# Reading the interface of a nanobody against a MoaF-like domain

Target, a MoaF-like domain-containing protein from Flammeovirgaceae (possibly one domain of a longer chain): MNKKDLAGKTLVYAYDNGESYQLDFEEKLVKWTCIAGSAKGYSGTEIYDFAEVAPDILFVSWLEKSREVVSAVFNLNTMKVFCSYVYEMEKHQWEGKIISFSGR

Starting nanobody, 119 residues: QVQLVESGGGLVQAGGSLRLSCAASGSTILFHIAGWYRQAPGKQRELVATINYLGITKYADSVKGRFTISRDNAKNTVYLQMNSLKPEDTAVYYCRHEYFTDDDEEDYWGQGTQVTVSS

Co-folded model of the target and the binder:
Amino acid sequence: MNKKDLAGKTLVYAYDNGESYQLDFEEKLVKWTCIAGSAKGYSGTEIYDFAEVAPDILFVSWLEKSREVVSAVFNLNTMKVFCSYVYEMEKHQWEGKIISFSGR
Amino acid sequence: QVQLVESGGGLVQAGGSLRLSCAASGSTILFHIAGWYRQAPGKQRELVATINYLGITKYADSVKGRFTISRDNAKNTVYLQMNSLKPEDTAVYYCRHEYFTDDDEEDYWGQGTQVTVSS
């Protein structure tokens, strides 16, 4: 799978802390939307990097315009997500569950 | 146009507390990063605290453990709770809201509110 294969797909996931996100992929851009939790209603569109690091294990990363760094691993075999998030040189790490991965 | 209005400043004795508020008007969207800055006479403006859209906060070392930045998204308002105030906290306090859109960055400052801590 490459970025062309990812284009048009939507990924929904929820962290154990109660925050939930939707990613809408295009070939060069990803739109992220917080759909539940304290940041509900926030969204952004970012240039992203992508690799399928093993079969059905997706590594996605981007720099948000507000200067946060997001790196996430989506394991479609286990339906788990792991995220490293950096703001102001401080790292935060969360994990959670993939709800869906669908689209054309 | 977004306008930021600070309130809650004033005169307080050392060891006291104040709560600053920064209300945004004229905006239909929420900030991505908000912060409080301060400037004492003869000094450069310095960062006091920031909060991002996820609620993640950062503080200047001089205020850690004494000040708390928070937000109320329903009111489009950011707060600075200042406890255990010291004379060196005396300054004009400014709020700042940063908005990041797909095409632009917008950066707004309040006019400032005076905080004076007497010994």

Residues are numbered sequentially along each chain as shown. Structures and binding effects alike are computed, the effects by scoring interfaces that a model built; nothing here is measured.

The site on the target is a strand surface rich in aromatic residues (Y21, W32, Y42, Y85, Y87, W94), bordered by acids (E64, E68, E88, E90) and two bases (K65, R67). In the starting model, the binder's CDR1 lies near the target's Y42 and S66. CDR2 crosses the aromatic strands, with N52, Y53, L54 and I56 in contact. CDR3 sets E98 against the target's R67 and D102 against its K65.

## The K65 edge and the W32–Y42 patch

The first candidate carries D102H in CDR3, and the model finds it about as likely to bind as the parent sequence, which is retained. D102 forms a salt bridge with the target's K65; H102 rests on T45 instead. The new contact may offset the lost charge pairing.

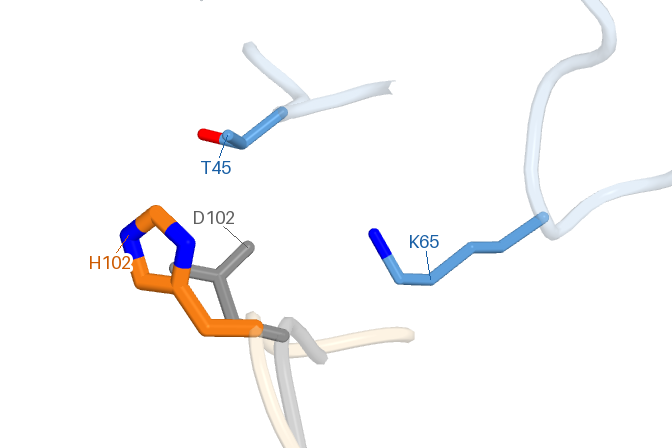
D102H, with the old side chain in gray, the new one in orange and the target's T45 and K65 in blue. Only one of the repeated predictions is pictured each time, with dashes for its possible hydrogen bonds; a bond that most other predictions lack is treated as absent in the text.

Y53A, in CDR2, also leaves predicted binding about the same, and the parent sequence stands. Y53 lies against the target's W32 and Y42 and hydrogen-bonds to E64, whereas A53 keeps only Y42. The contacts do not explain why so large a loss costs so little.

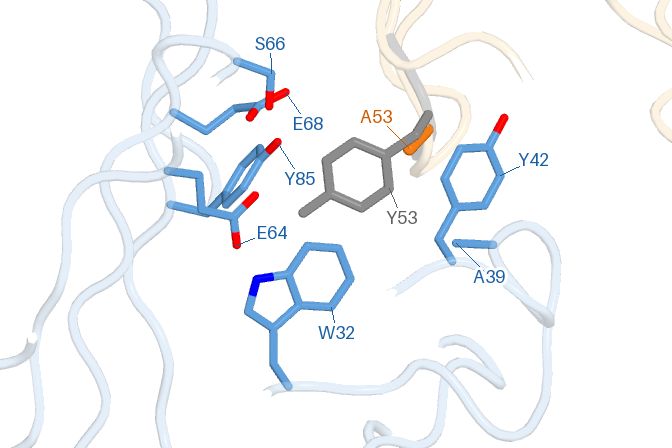
Y53A beside the target's W32, Y42 and E64.

The next candidate combines L30I and F31Y in CDR1 with D102K in CDR3. By the model it is less likely to bind, so none of the three is kept. Before, L30 touches the target's Y42, F31 hydrogen-bonds to Y42 through its backbone, and D102 pairs with K65; afterwards the model places none of these residues reliably. K102 would bring a positive charge towards K65, a plausible source of repulsion, but the candidate does not separate the three effects.

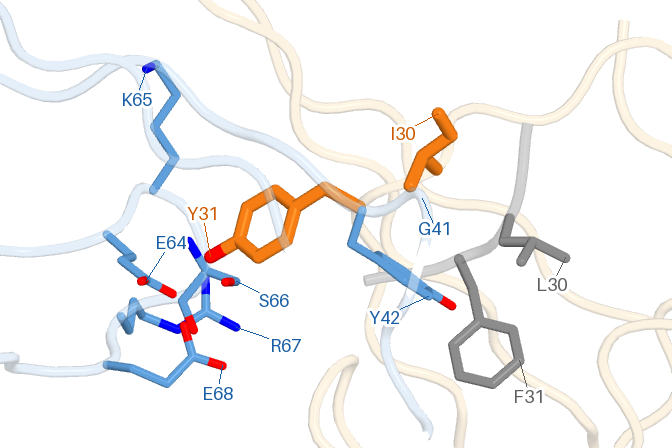
F31Y and L30I, laid onto the earlier design's pose, near the target's Y42, E64 and S66.

F31I alone is no more and no less likely to bind, by the model, and the parent sequence is unchanged. The backbone hydrogen bond from F31 to the target's Y42 disappears, and I31 only grazes that residue. Meanwhile the binder's H32 gains contacts with the target's K65, R67 and E68, which may compensate.

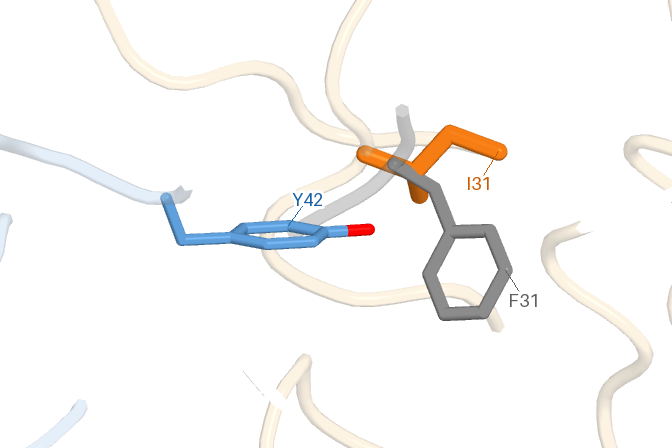
F31I next to the target's Y42.

## The centre of CDR2

N52D makes the nanobody far less likely to bind, by the model, and is dropped. N52 sits mid-interface, hydrogen-bonding to the target's E68 and Y85 and lying against Y87. With aspartate, the model gives no reliable placement. A negative charge facing E68 is a likely difficulty, though perhaps not the only one.

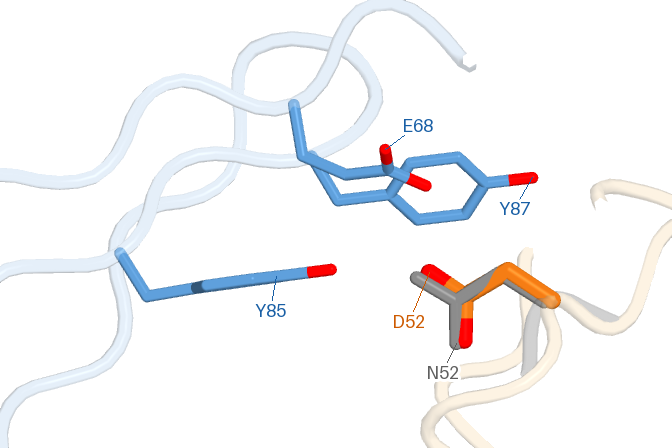
N52D, laid onto the earlier design's pose, near the target's E68, Y85 and Y87.

With N52E, predicted binding is about the same as for the parent sequence, which remains in place. E52 still rests on the target's Y87 but loses both hydrogen bonds and places its negative charge near E68. Since glutamate carries the same charge as aspartate, charge alone cannot account for the different outcomes, and the contacts do not settle the matter.

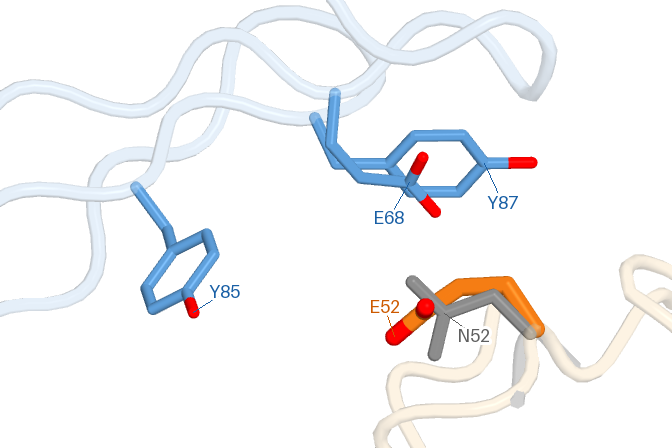
N52E among the target's E68, Y85 and Y87.

## The strand face around Y21

L54R, further along CDR2, is more likely to bind, by the model, and arginine 54 enters the parent sequence. L54 rests on the target's Y85 and W94. R54 keeps both contacts, reaches Y21 as well and hydrogen-bonds to it. A long side chain that combines polar and nonpolar character probably suits these aromatic residues better than a purely nonpolar one.

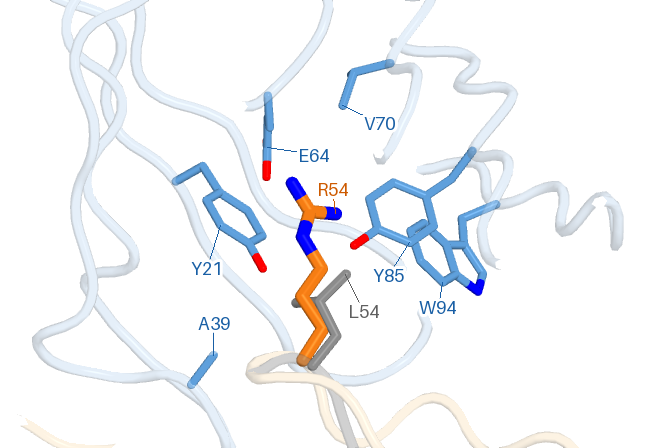
L54R near the target's Y21, Y85 and W94.

Three replacements come together next: I33L in CDR1, with R54H and K58R in CDR2. The candidate is less likely to bind, by the model, and all three are left out. H54 keeps the contacts of R54 with the target's Y21, Y85 and W94. R58 adds salt bridges to E88 and E90, while L33 only grazes R67 and Y87, where I33 had rested on S66 and Y87. The weakened contact at 33 may contribute, but no single replacement can be blamed.

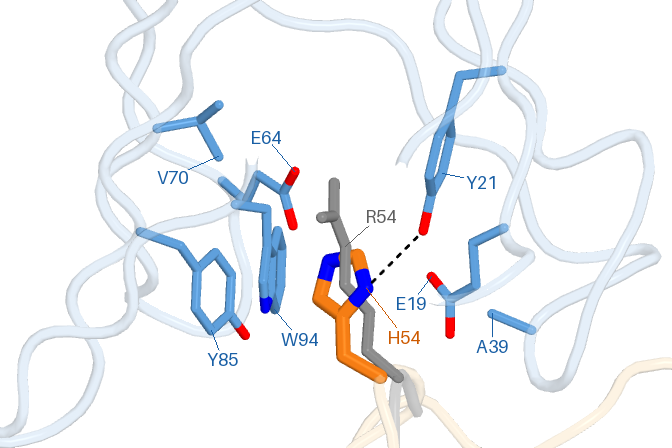
R54H near the target's Y21, Y85 and W94.

## CDR1 and its neighbours

T28G lies in CDR1, away from the target, yet the model rates it more likely to bind, and glycine 28 is carried forward. Neither T28 nor G28 makes a steady contact. Elsewhere, the binder's H32 now meets the target's Y42 and K58 pairs with E90, while two hydrogen bonds to the target's backbone vanish. These mixed shifts do not clearly explain the gain.

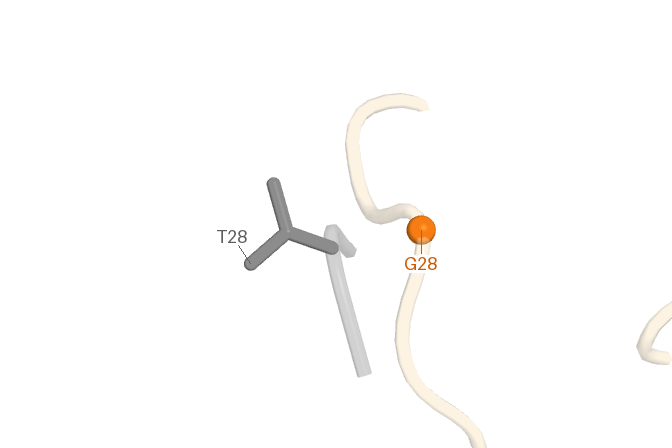
T28G, with no target residue close enough to be drawn.

Another candidate joins H32R in CDR1, K58H in CDR2 and F100I in CDR3. It is more likely to bind, by the model, and all three replacements join the parent sequence. H32 touches the target's Y42; R32 instead reaches W32 and S66, hydrogen-bonds to S66 and forms a salt bridge with E64. H58 exchanges the lysine's salt bridge with E90 for a hydrogen bond and adds contact with Y87. I100 keeps the contacts of F100 with K65 and S66. The new charge pairing at E64 is a reasonable contributor, but the gain belongs to the set.

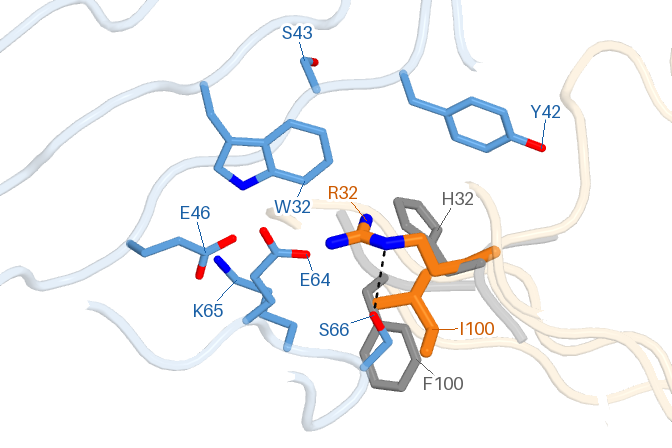
H32R and F100I near the target's W32, E64, K65 and S66.

R32F tests position 32 by itself: the candidate is less likely to bind, by the model, and arginine stays. F32 still lies against the target's W32 and S66 and adds Y42, but it gives up the hydrogen bond to S66 and the salt bridge with E64. Here an uncharged ring probably cannot replace the arginine's pairing with an acid.

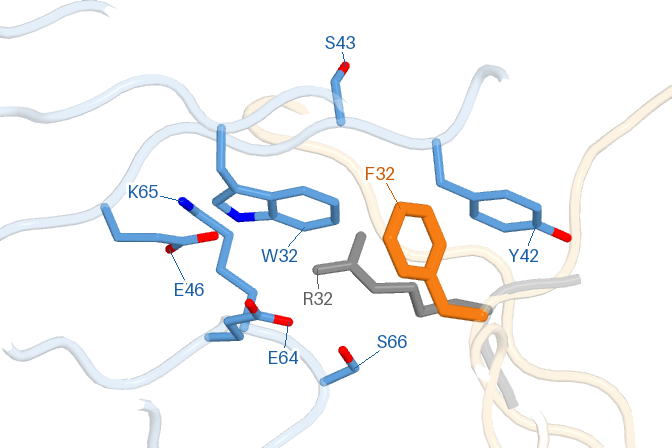
R32F near the target's W32, Y42, E64 and S66.

## CDR2 revisited

For T57I, the model sees binding as about equally likely, and threonine remains. Both side chains merely graze the target's Y87 and E90, so a change from polar to nonpolar has little to act on.

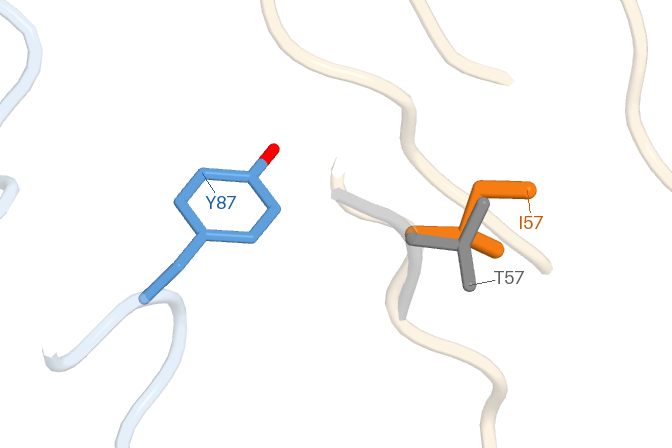
T57I near the target's Y87.

N52R returns to the centre of CDR2 and is far less likely to bind, by the model; asparagine is kept. R52 gains a salt bridge with the target's E68 and hydrogen bonds to Y87 and the backbone of S66. Yet the hydrogen bond to Y85 is lost, and the neighbouring I56 loses its contacts with Y87 and W94. The larger side chain probably disturbs its surroundings more than its charge helps.

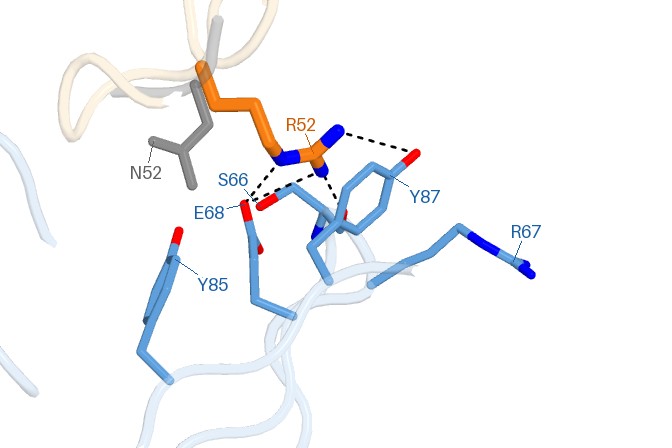
N52R among the target's S66, E68, Y85 and Y87.

R54A is less likely to bind, by the model, so arginine 54 is retained. R54 hydrogen-bonds to the target's Y21 and rests on Y21 and Y85; A54 only grazes them. The short side chain probably leaves too little contact.

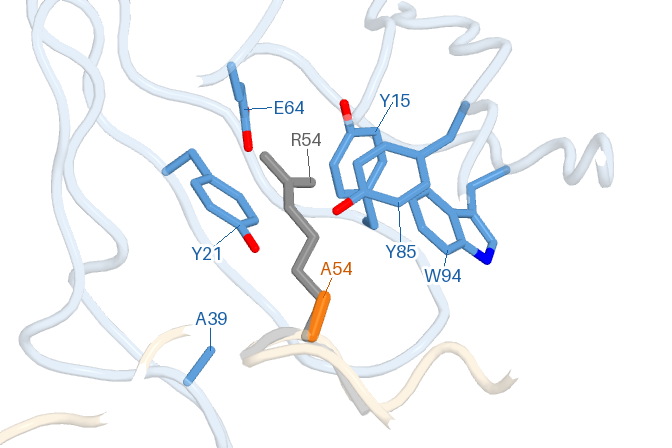
R54A near the target's Y21, Y85 and W94.

Y53N is far less likely to bind, by the model, and tyrosine stays. N53 keeps contact with the target's Y42 but loses W32 and the hydrogen bond to E64. Alanine lost the same contacts at no predicted cost in an earlier parent sequence, so they cannot be the whole explanation; asparagine's polarity beside aromatic residues, or the changed surroundings, may matter.

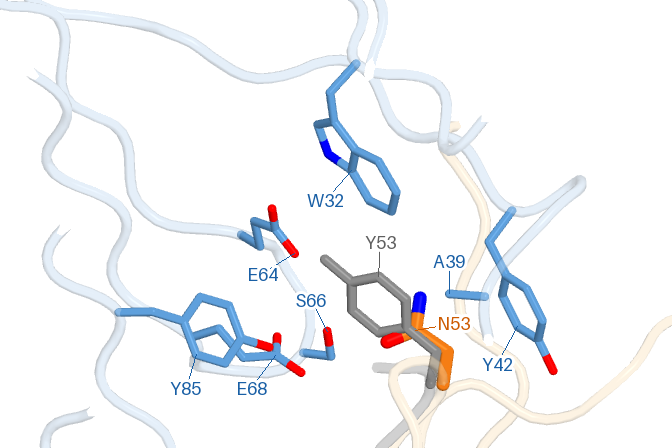
Y53N beside the target's W32, Y42 and E64.

## The outer part of CDR1

L30K is about as likely to bind as the parent sequence, by the model, and leucine is kept. Both L30 and K30 rest against the target's Y42, a contact that a lysine's long carbon chain can plausibly maintain.

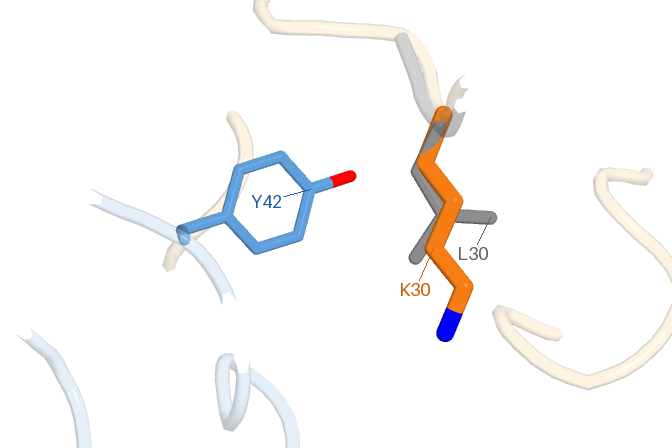
L30K against the target's Y42.

## What this target wants from a binder

The best design overall is the parent sequence that holds T28G, H32R, L54R, K58H and F100I. By the model, it is far more likely to bind than the starting nanobody.

Final nanobody: QVQLVESGGGLVQAGGSLRLSCAASGSGILFRIAGWYRQAPGKQRELVATINYRGITHYADSVKGRFTISRDNAKNTVYLQMNSLKPEDTAVYYCRHEYITDDDEEDYWGQGTQVTVSS

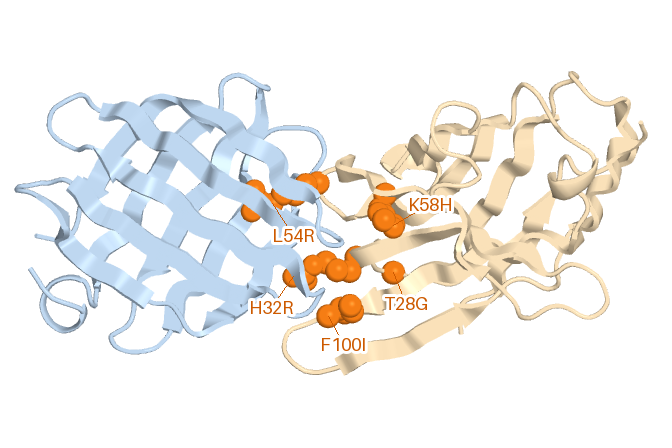
The whole final complex, with the target in pale blue, the binder in pale orange and the side chains that differ from the start as orange spheres.

The predictions favor a CDR2 that fits closely over the target's aromatic strands. Position 54 wants a long side chain able to hydrogen-bond to Y21 while resting on Y85: arginine is preferred to leucine and alanine, while histidine was seen only in a mixed candidate. Position 52 is best left as asparagine; aspartate and arginine are strongly disfavored, though glutamate is tolerated. Tyrosine is the safer choice at 53, where the penalty for change depends on the replacement or its surroundings.

In CDR1, the predictions favor a positive charge at 32, facing the target's E64, over an aromatic ring. Glycine at 28 is favored for reasons the contacts do not show. Positions 30 and 31 tolerate the single changes tried, as does 57 in CDR2, so they offer little leverage.

Histidine at 58 and isoleucine at 100 arrived with arginine 32, and their own value is unresolved. An acid at 102 can pair with the target's K65, but histidine does about as well there; lysine, seen only in a mixed candidate, is a doubtful choice beside another positive charge. E98, which pairs with the target's R67, and I56, which rests on Y85, Y87, H92 and W94, were never varied, so keeping them is prudent rather than proven. Above all, the predictions warn against judging a replacement by its new contacts alone: arginine at 52 gains a salt bridge and still fares far worse.